# Designing a nanobody against an oxidoreductase-like protein

The target is an oxidoreductase-like domain-containing protein from Burkholderiales, possibly just one domain of it: MISDDALQQWTPTERREAQALVRAVLDRARTLGVALSDPPPEPTNCCDSDCIGCVWEAYCGEVAYWRDESILRWTD

The starting nanobody, numbered sequentially along its chain: EVQLVESGGGVVQPGGSLRLSCVASRITVSYHDMAWYRQTPGNQRDWLATILSDGFPPYADSVKGRFTVSRDNAKNTVYLQMNSLRPEDTALYYCRDDYYEYWGQGTLVTVSS

Predicted structure:
């Protein structure tokens, strides 16, 4: 079970990191019996090869914000 | 009882490299999330990196790009490869099993010219 230290300090910078952080937060909440809001939806309007505006960078920011809000539900 | 034994610490010049090892007993390192922390005198232990049980390794911003965590399941060992070491990396480095919340005894790393 990942520590709260790691969850709070993890900064996702790419698609795979954001996906792993979502999984880690949901797993932590499930173990603690805490209900969370839905994670940010993954982008569906960008291909895997080359995306203008780097929608995955924006997604990483959304996941980090959702992680911060989620952690507060079991750290308060 | 679970034991975590860190090794590989020592004295190194700035810009140098070291590899730390954490050998575990009575647990299987691939089944648990394993972490590295460090501590300077008078401060709390700082999280550095975790290798998740599925093998994904998140890092703290202060060490990302310089430190690499890895695992050798055959040796039941977790490693921390530290590159581009700086004087502020001087600390006691701890291995932790995040499932049972056990700590090792620590291995000292000193970075000085």

All structures and binding effects here are predicted rather than measured, and they may be mistaken.

1. What does P58→A, in the binder's CDR2 loop, do? The modelled interaction gets stronger, and this mutant becomes the baseline. Proline and alanine both rest against the target's W10, so the contacts alone do not explain the gain. Proline's ring restricts the backbone, and alanine may let the loop settle more comfortably against the tryptophan.

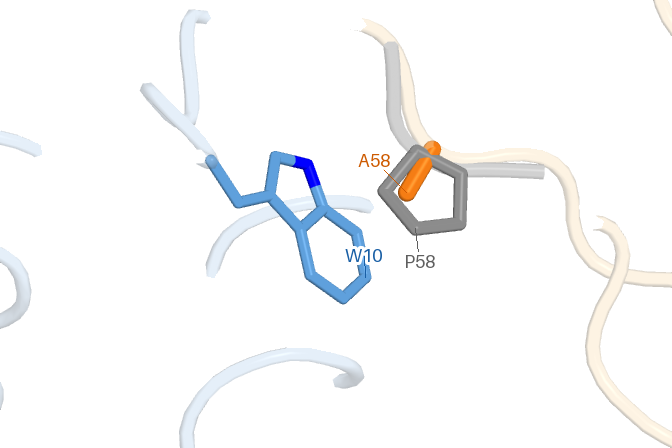
P58→A beside target W10, with the old side chain in gray, the new one in orange and the target in blue. The close-ups each come from a single predicted structure, whose polar contacts are dashed; the text counts only contacts that most of the models share.

2. How does Y99→D in CDR3 fare? The modelled interaction is about as strong as before, so the baseline stays. Tyrosine has no steady contact, whereas aspartate hydrogen-bonds to the backbone of target M1, and the binder's D98 comes to rest against target S3. These added contacts bring no clear benefit here.

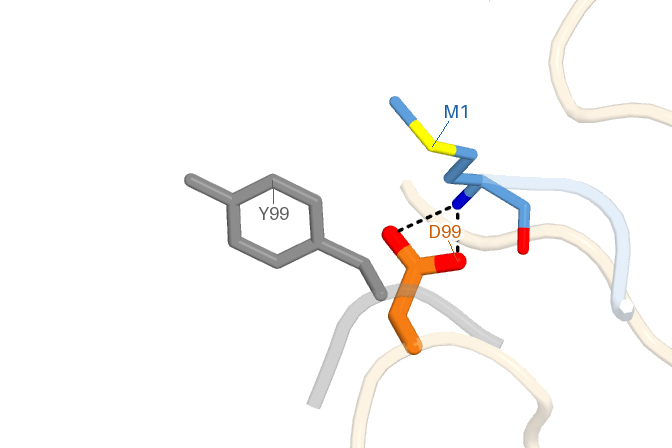
Y99→D with target M1.

3. What follows from L52→Y in CDR2? The modelled interaction weakens sharply, and the mutation is dropped. Leucine lies against the target's hydrophobic I2 and W10, while the tyrosine mutant cannot be placed on the target with confidence. A long, rigid ring with a polar tip is probably a poor fit for this space.

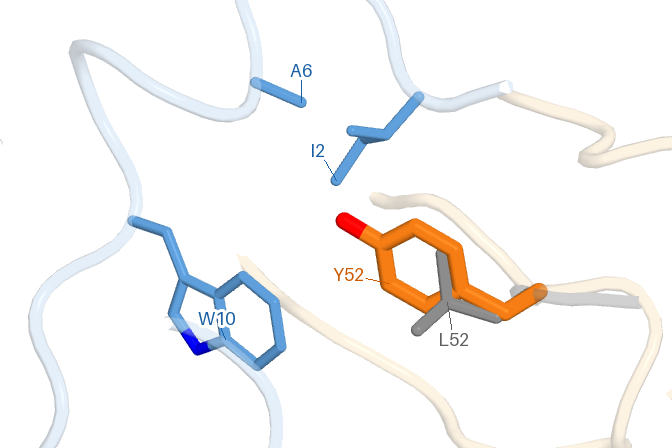
L52→Y laid onto the earlier pose, with target I2, A6 and W10.

4. And F56→V, in the same loop? This strengthens the modelled interaction and joins A58 in the baseline. Phenylalanine touches target W10 and the helix residues R16, E17 and A20. Valine keeps all but R16 at this stage, which suggests that a compact hydrophobic group fits between the tryptophan and the helix more easily than a ring.

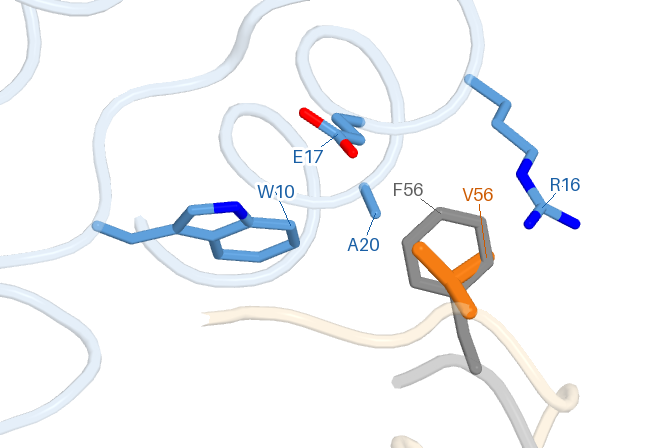
F56→V with target W10, R16, E17 and A20.

5. Does H32→D in CDR1 matter? It leaves the modelled interaction essentially unchanged and is not kept. Neither histidine nor aspartate makes lasting contact with the target, so the new negative charge apparently has nothing to act on.

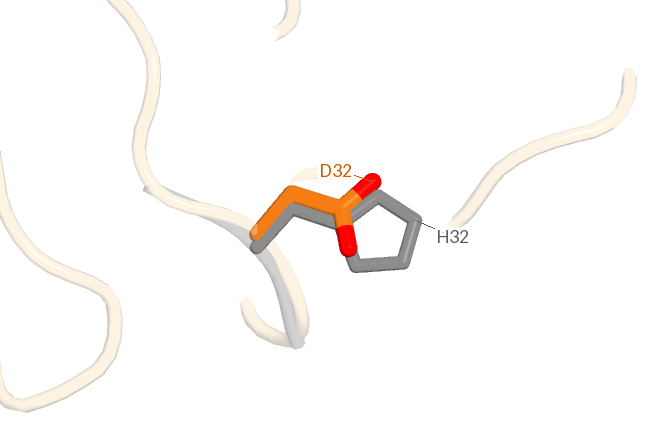
H32→D, with no target residue near enough to draw.

6. What happens with D98→I in CDR3? The modelled interaction becomes much weaker, so aspartate stays. In the baseline it sits against target S3, but with isoleucine no reliable binding arrangement emerges. A branched hydrocarbon cannot hydrogen-bond, and it may be ill suited to the polar serine and backbone near the target's N-terminus.

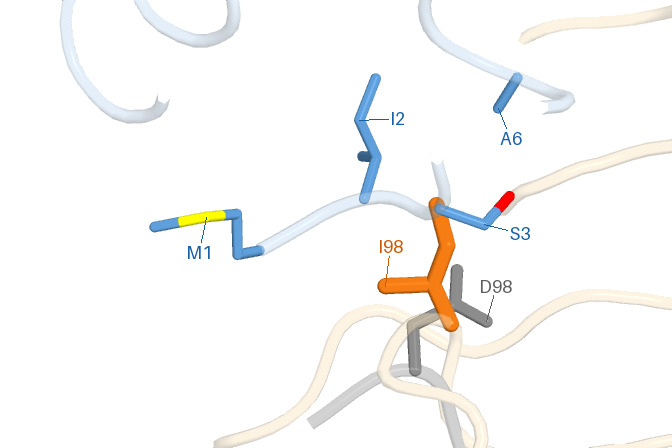
D98→I laid onto the earlier pose, with target M1, I2, S3 and A6.

7. What is the effect of P57→S in CDR2? There is no real change in the modelled interaction, and the baseline stands. Proline only grazes target W10, R16 and E17, and serine grazes W10 and E17. Such glancing contact probably leaves little to gain or lose.

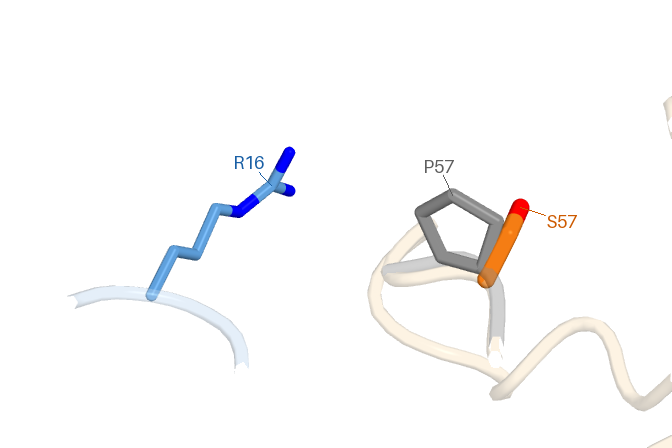
P57→S near target R16.

8. Where does Y59→W, also in CDR2, lead? To a weaker modelled interaction, so it is set aside. Tyrosine brushes target W10, and tryptophan brushes Q9, W10 and T11 without settling firmly on any. The contacts give no clear cause for the loss, though the larger ring may be awkward to accommodate.

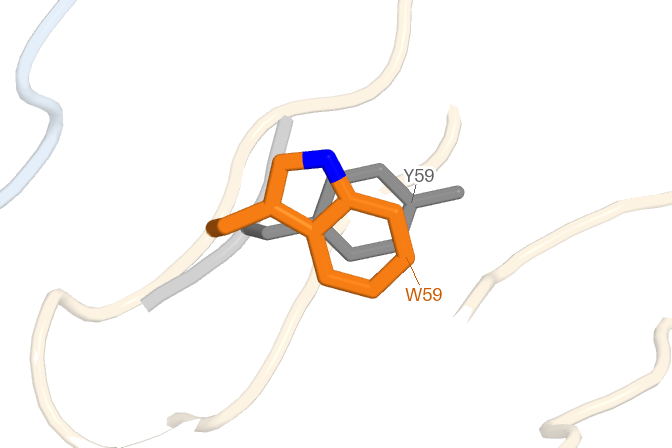
Y59→W, with no target residue in drawing range.

9. How about D33→Y in CDR1? The modelled interaction is far weaker, and the baseline keeps its aspartate. That residue lies against target M1 and I2 and hydrogen-bonds to the backbone of I2, whereas the mutant yields no trustworthy pose. A small carboxylate suits exposed backbone NH groups, and tyrosine probably both loses that bond and crowds the end of the target's chain.

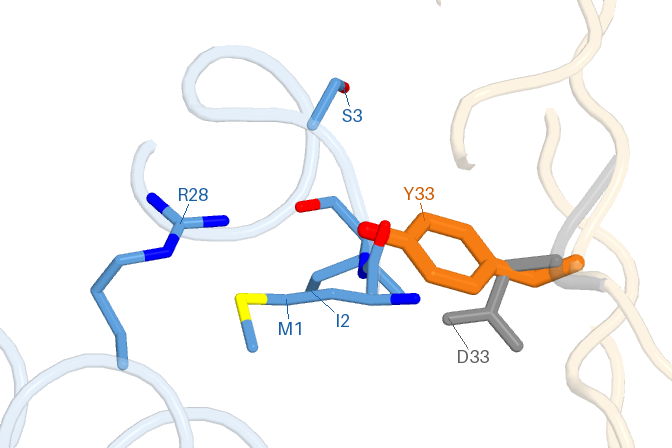
D33→Y laid onto the earlier pose, with target M1, I2, S3 and R28.

10. What comes of Y59→S? The modelled interaction holds roughly level, and the mutation is not adopted. In place of tyrosine's faint touch on target W10, serine forms a backbone-to-backbone hydrogen bond with T11, and the binder's D61 and K64 also gain contact with T11. However, binder Y37 loses its hydrogen bond to target S3, and K64 loses one to T13. The gains and losses may cancel, and a ring at position 59 seems dispensable.

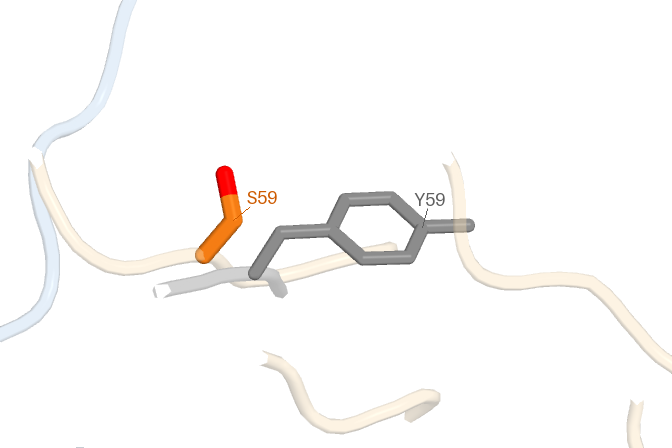
Y59→S, with no target residue close enough to show.

11. Does P57→A make a difference? The modelled interaction is neither clearly stronger nor weaker, so proline remains. Like serine, alanine keeps light contact with target W10 and E17 and gives up R16. The substitution that helps at position 58 does little one residue away, where the side chain only skims the target.

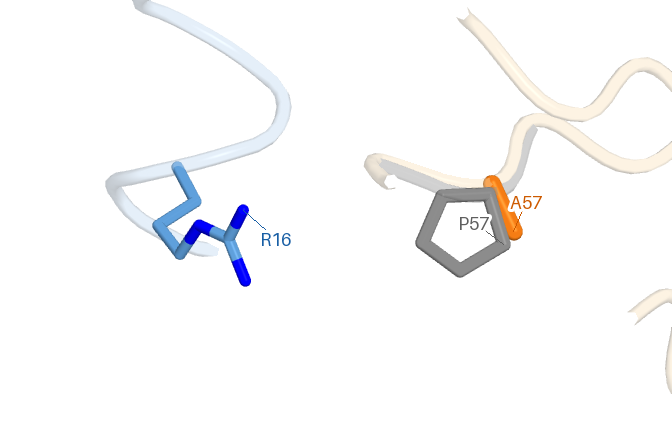
P57→A near target R16.

12. What does R96→Y in CDR3 bring? It weakens the modelled interaction and is discarded. Arginine just reaches target S3, and tyrosine has no steady contact. Binder Y59 gains a backbone hydrogen bond with target T11, but D33 loses its bond to the I2 backbone and Y37 its bond to S3. Arginine may therefore act indirectly, helping to position the residues that hold the target's N-terminus.

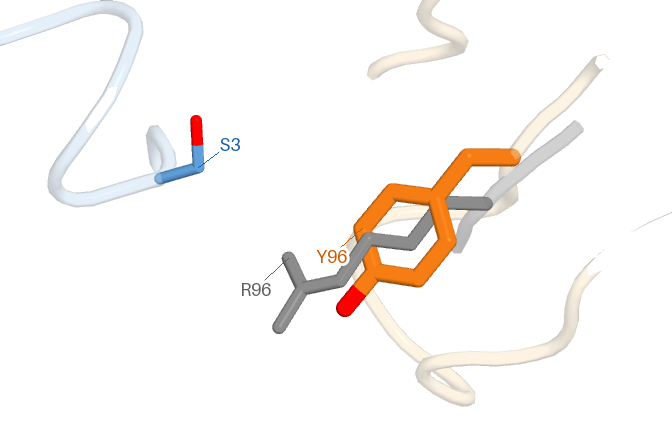
R96→Y with target S3.

13. What if A58→P restores the starting residue, now alongside V56? The modelled interaction gets much weaker, so alanine is retained. Proline still touches target W10, but binder L52 no longer does, and the hydrogen bonds from D33 to I2 and from Y37 to S3 disappear. As in the first mutant, alanine is preferred, plausibly because proline changes how the whole binding face sits.

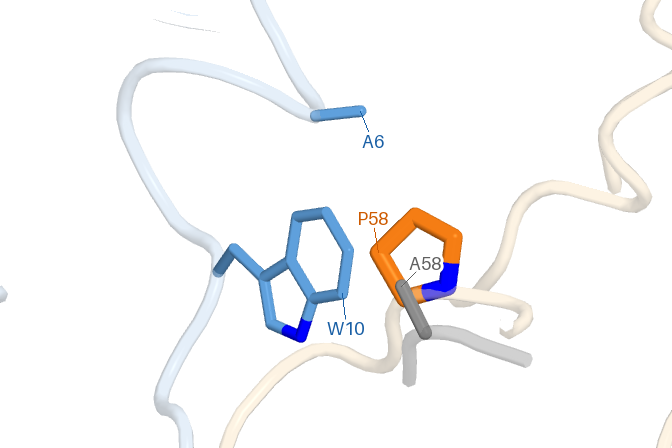
A58→P with target A6 and W10.

14. How does the binder respond to D98→V? With a large drop in the strength of the modelled interaction, which leaves the baseline as it is. Aspartate rests on target S3, while valine, like isoleucine, gives no dependable pose. Since the smaller of the two does no better, branched, nonpolar character is a likelier problem than size alone.

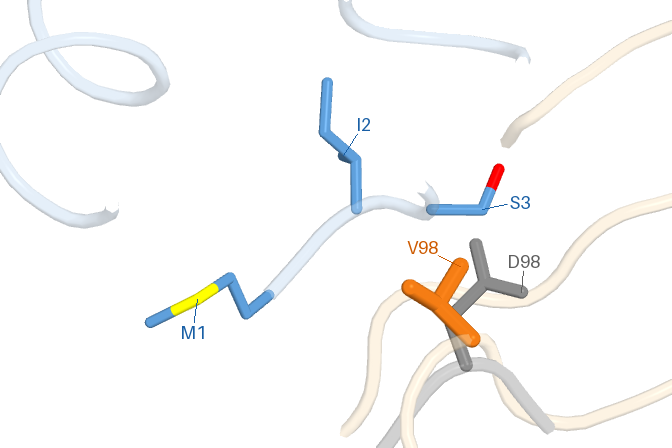
D98→V laid onto the earlier pose, with target M1, I2 and S3.

15. And to D98→S? The modelled interaction is weaker, though less drastically than with valine or isoleucine, and aspartate again stays. Serine only brushes target M1 and S3. Binder Y37 loses its hydrogen bond to S3, while D61 gains contact with T11. Polarity seems enough to preserve a pose, but aspartate's charge or longer reach probably adds something.

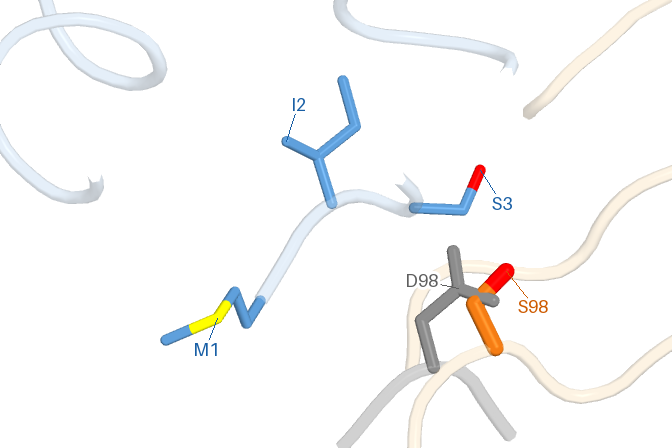
D98→S with target M1, I2 and S3.

16. What does Y99→D do with V56 in place? This time the modelled interaction gets stronger, and the mutation is carried forward. Tyrosine hardly touches target M1, whereas aspartate hydrogen-bonds to its backbone, and a negative charge suits a chain's positive amino end. The same bond forms in the second mutant without clear benefit, so the contacts do not explain the difference. A mutation's value may depend on the rest of the binder.

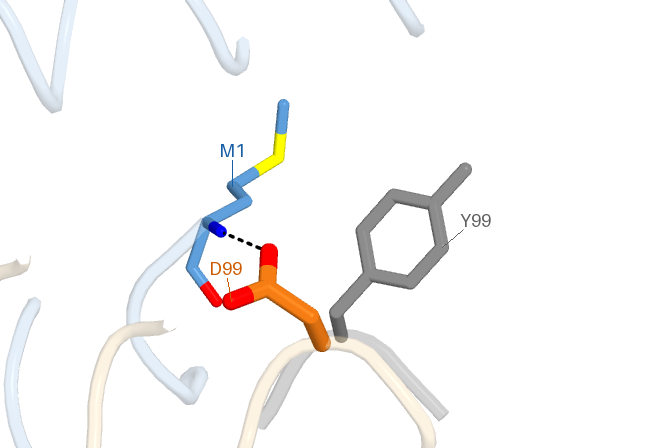
Y99→D with target M1.

The best design combines F56→V, P58→A and Y99→D. Its modelled interaction is far stronger than that of the starting nanobody, although confidence in the predicted interface is only moderate.

Its sequence is: EVQLVESGGGVVQPGGSLRLSCVASRITVSYHDMAWYRQTPGNQRDWLATILSDGVPAYADSVKGRFTVSRDNAKNTVYLQMNSLRPEDTALYYCRDDDYEYWGQGTLVTVSS

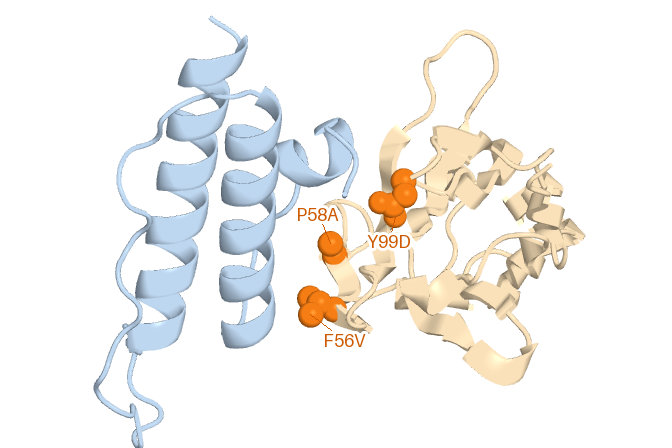
The final complex, with the target in pale blue, the binder in pale orange and the side chains that differ from the start as orange spheres.

The predictions favor a binder that engages two areas of this target. At the N-terminus, they favor aspartates at binder positions 33, 98 and 99, which hydrogen-bond to the backbone of target M1, I2 and S3, with R96 retained nearby. Around target W10, they favor hydrophobic side chains of modest size: leucine at 52, valine at 56 and alanine at 58.

Other binder residues complete the modelled interface, though none was mutated to test its importance. Y37 hydrogen-bonds to target S3 and D5, and W47 covers D5, A6, Q9 and W10. D61 and K64 hydrogen-bond to T11 and T13 respectively, and salt bridges join binder K64 to target E17 and binder D54 to target R23.

Binder positions 32 and 57 tolerate the changes tried, and 59 tolerates serine. The predictions argue most strongly against tyrosine at 33 or 52, proline at 58 and branched hydrophobic residues at 98. They also disfavor phenylalanine at 56, tryptophan at 59, tyrosine at 96 and serine at 98.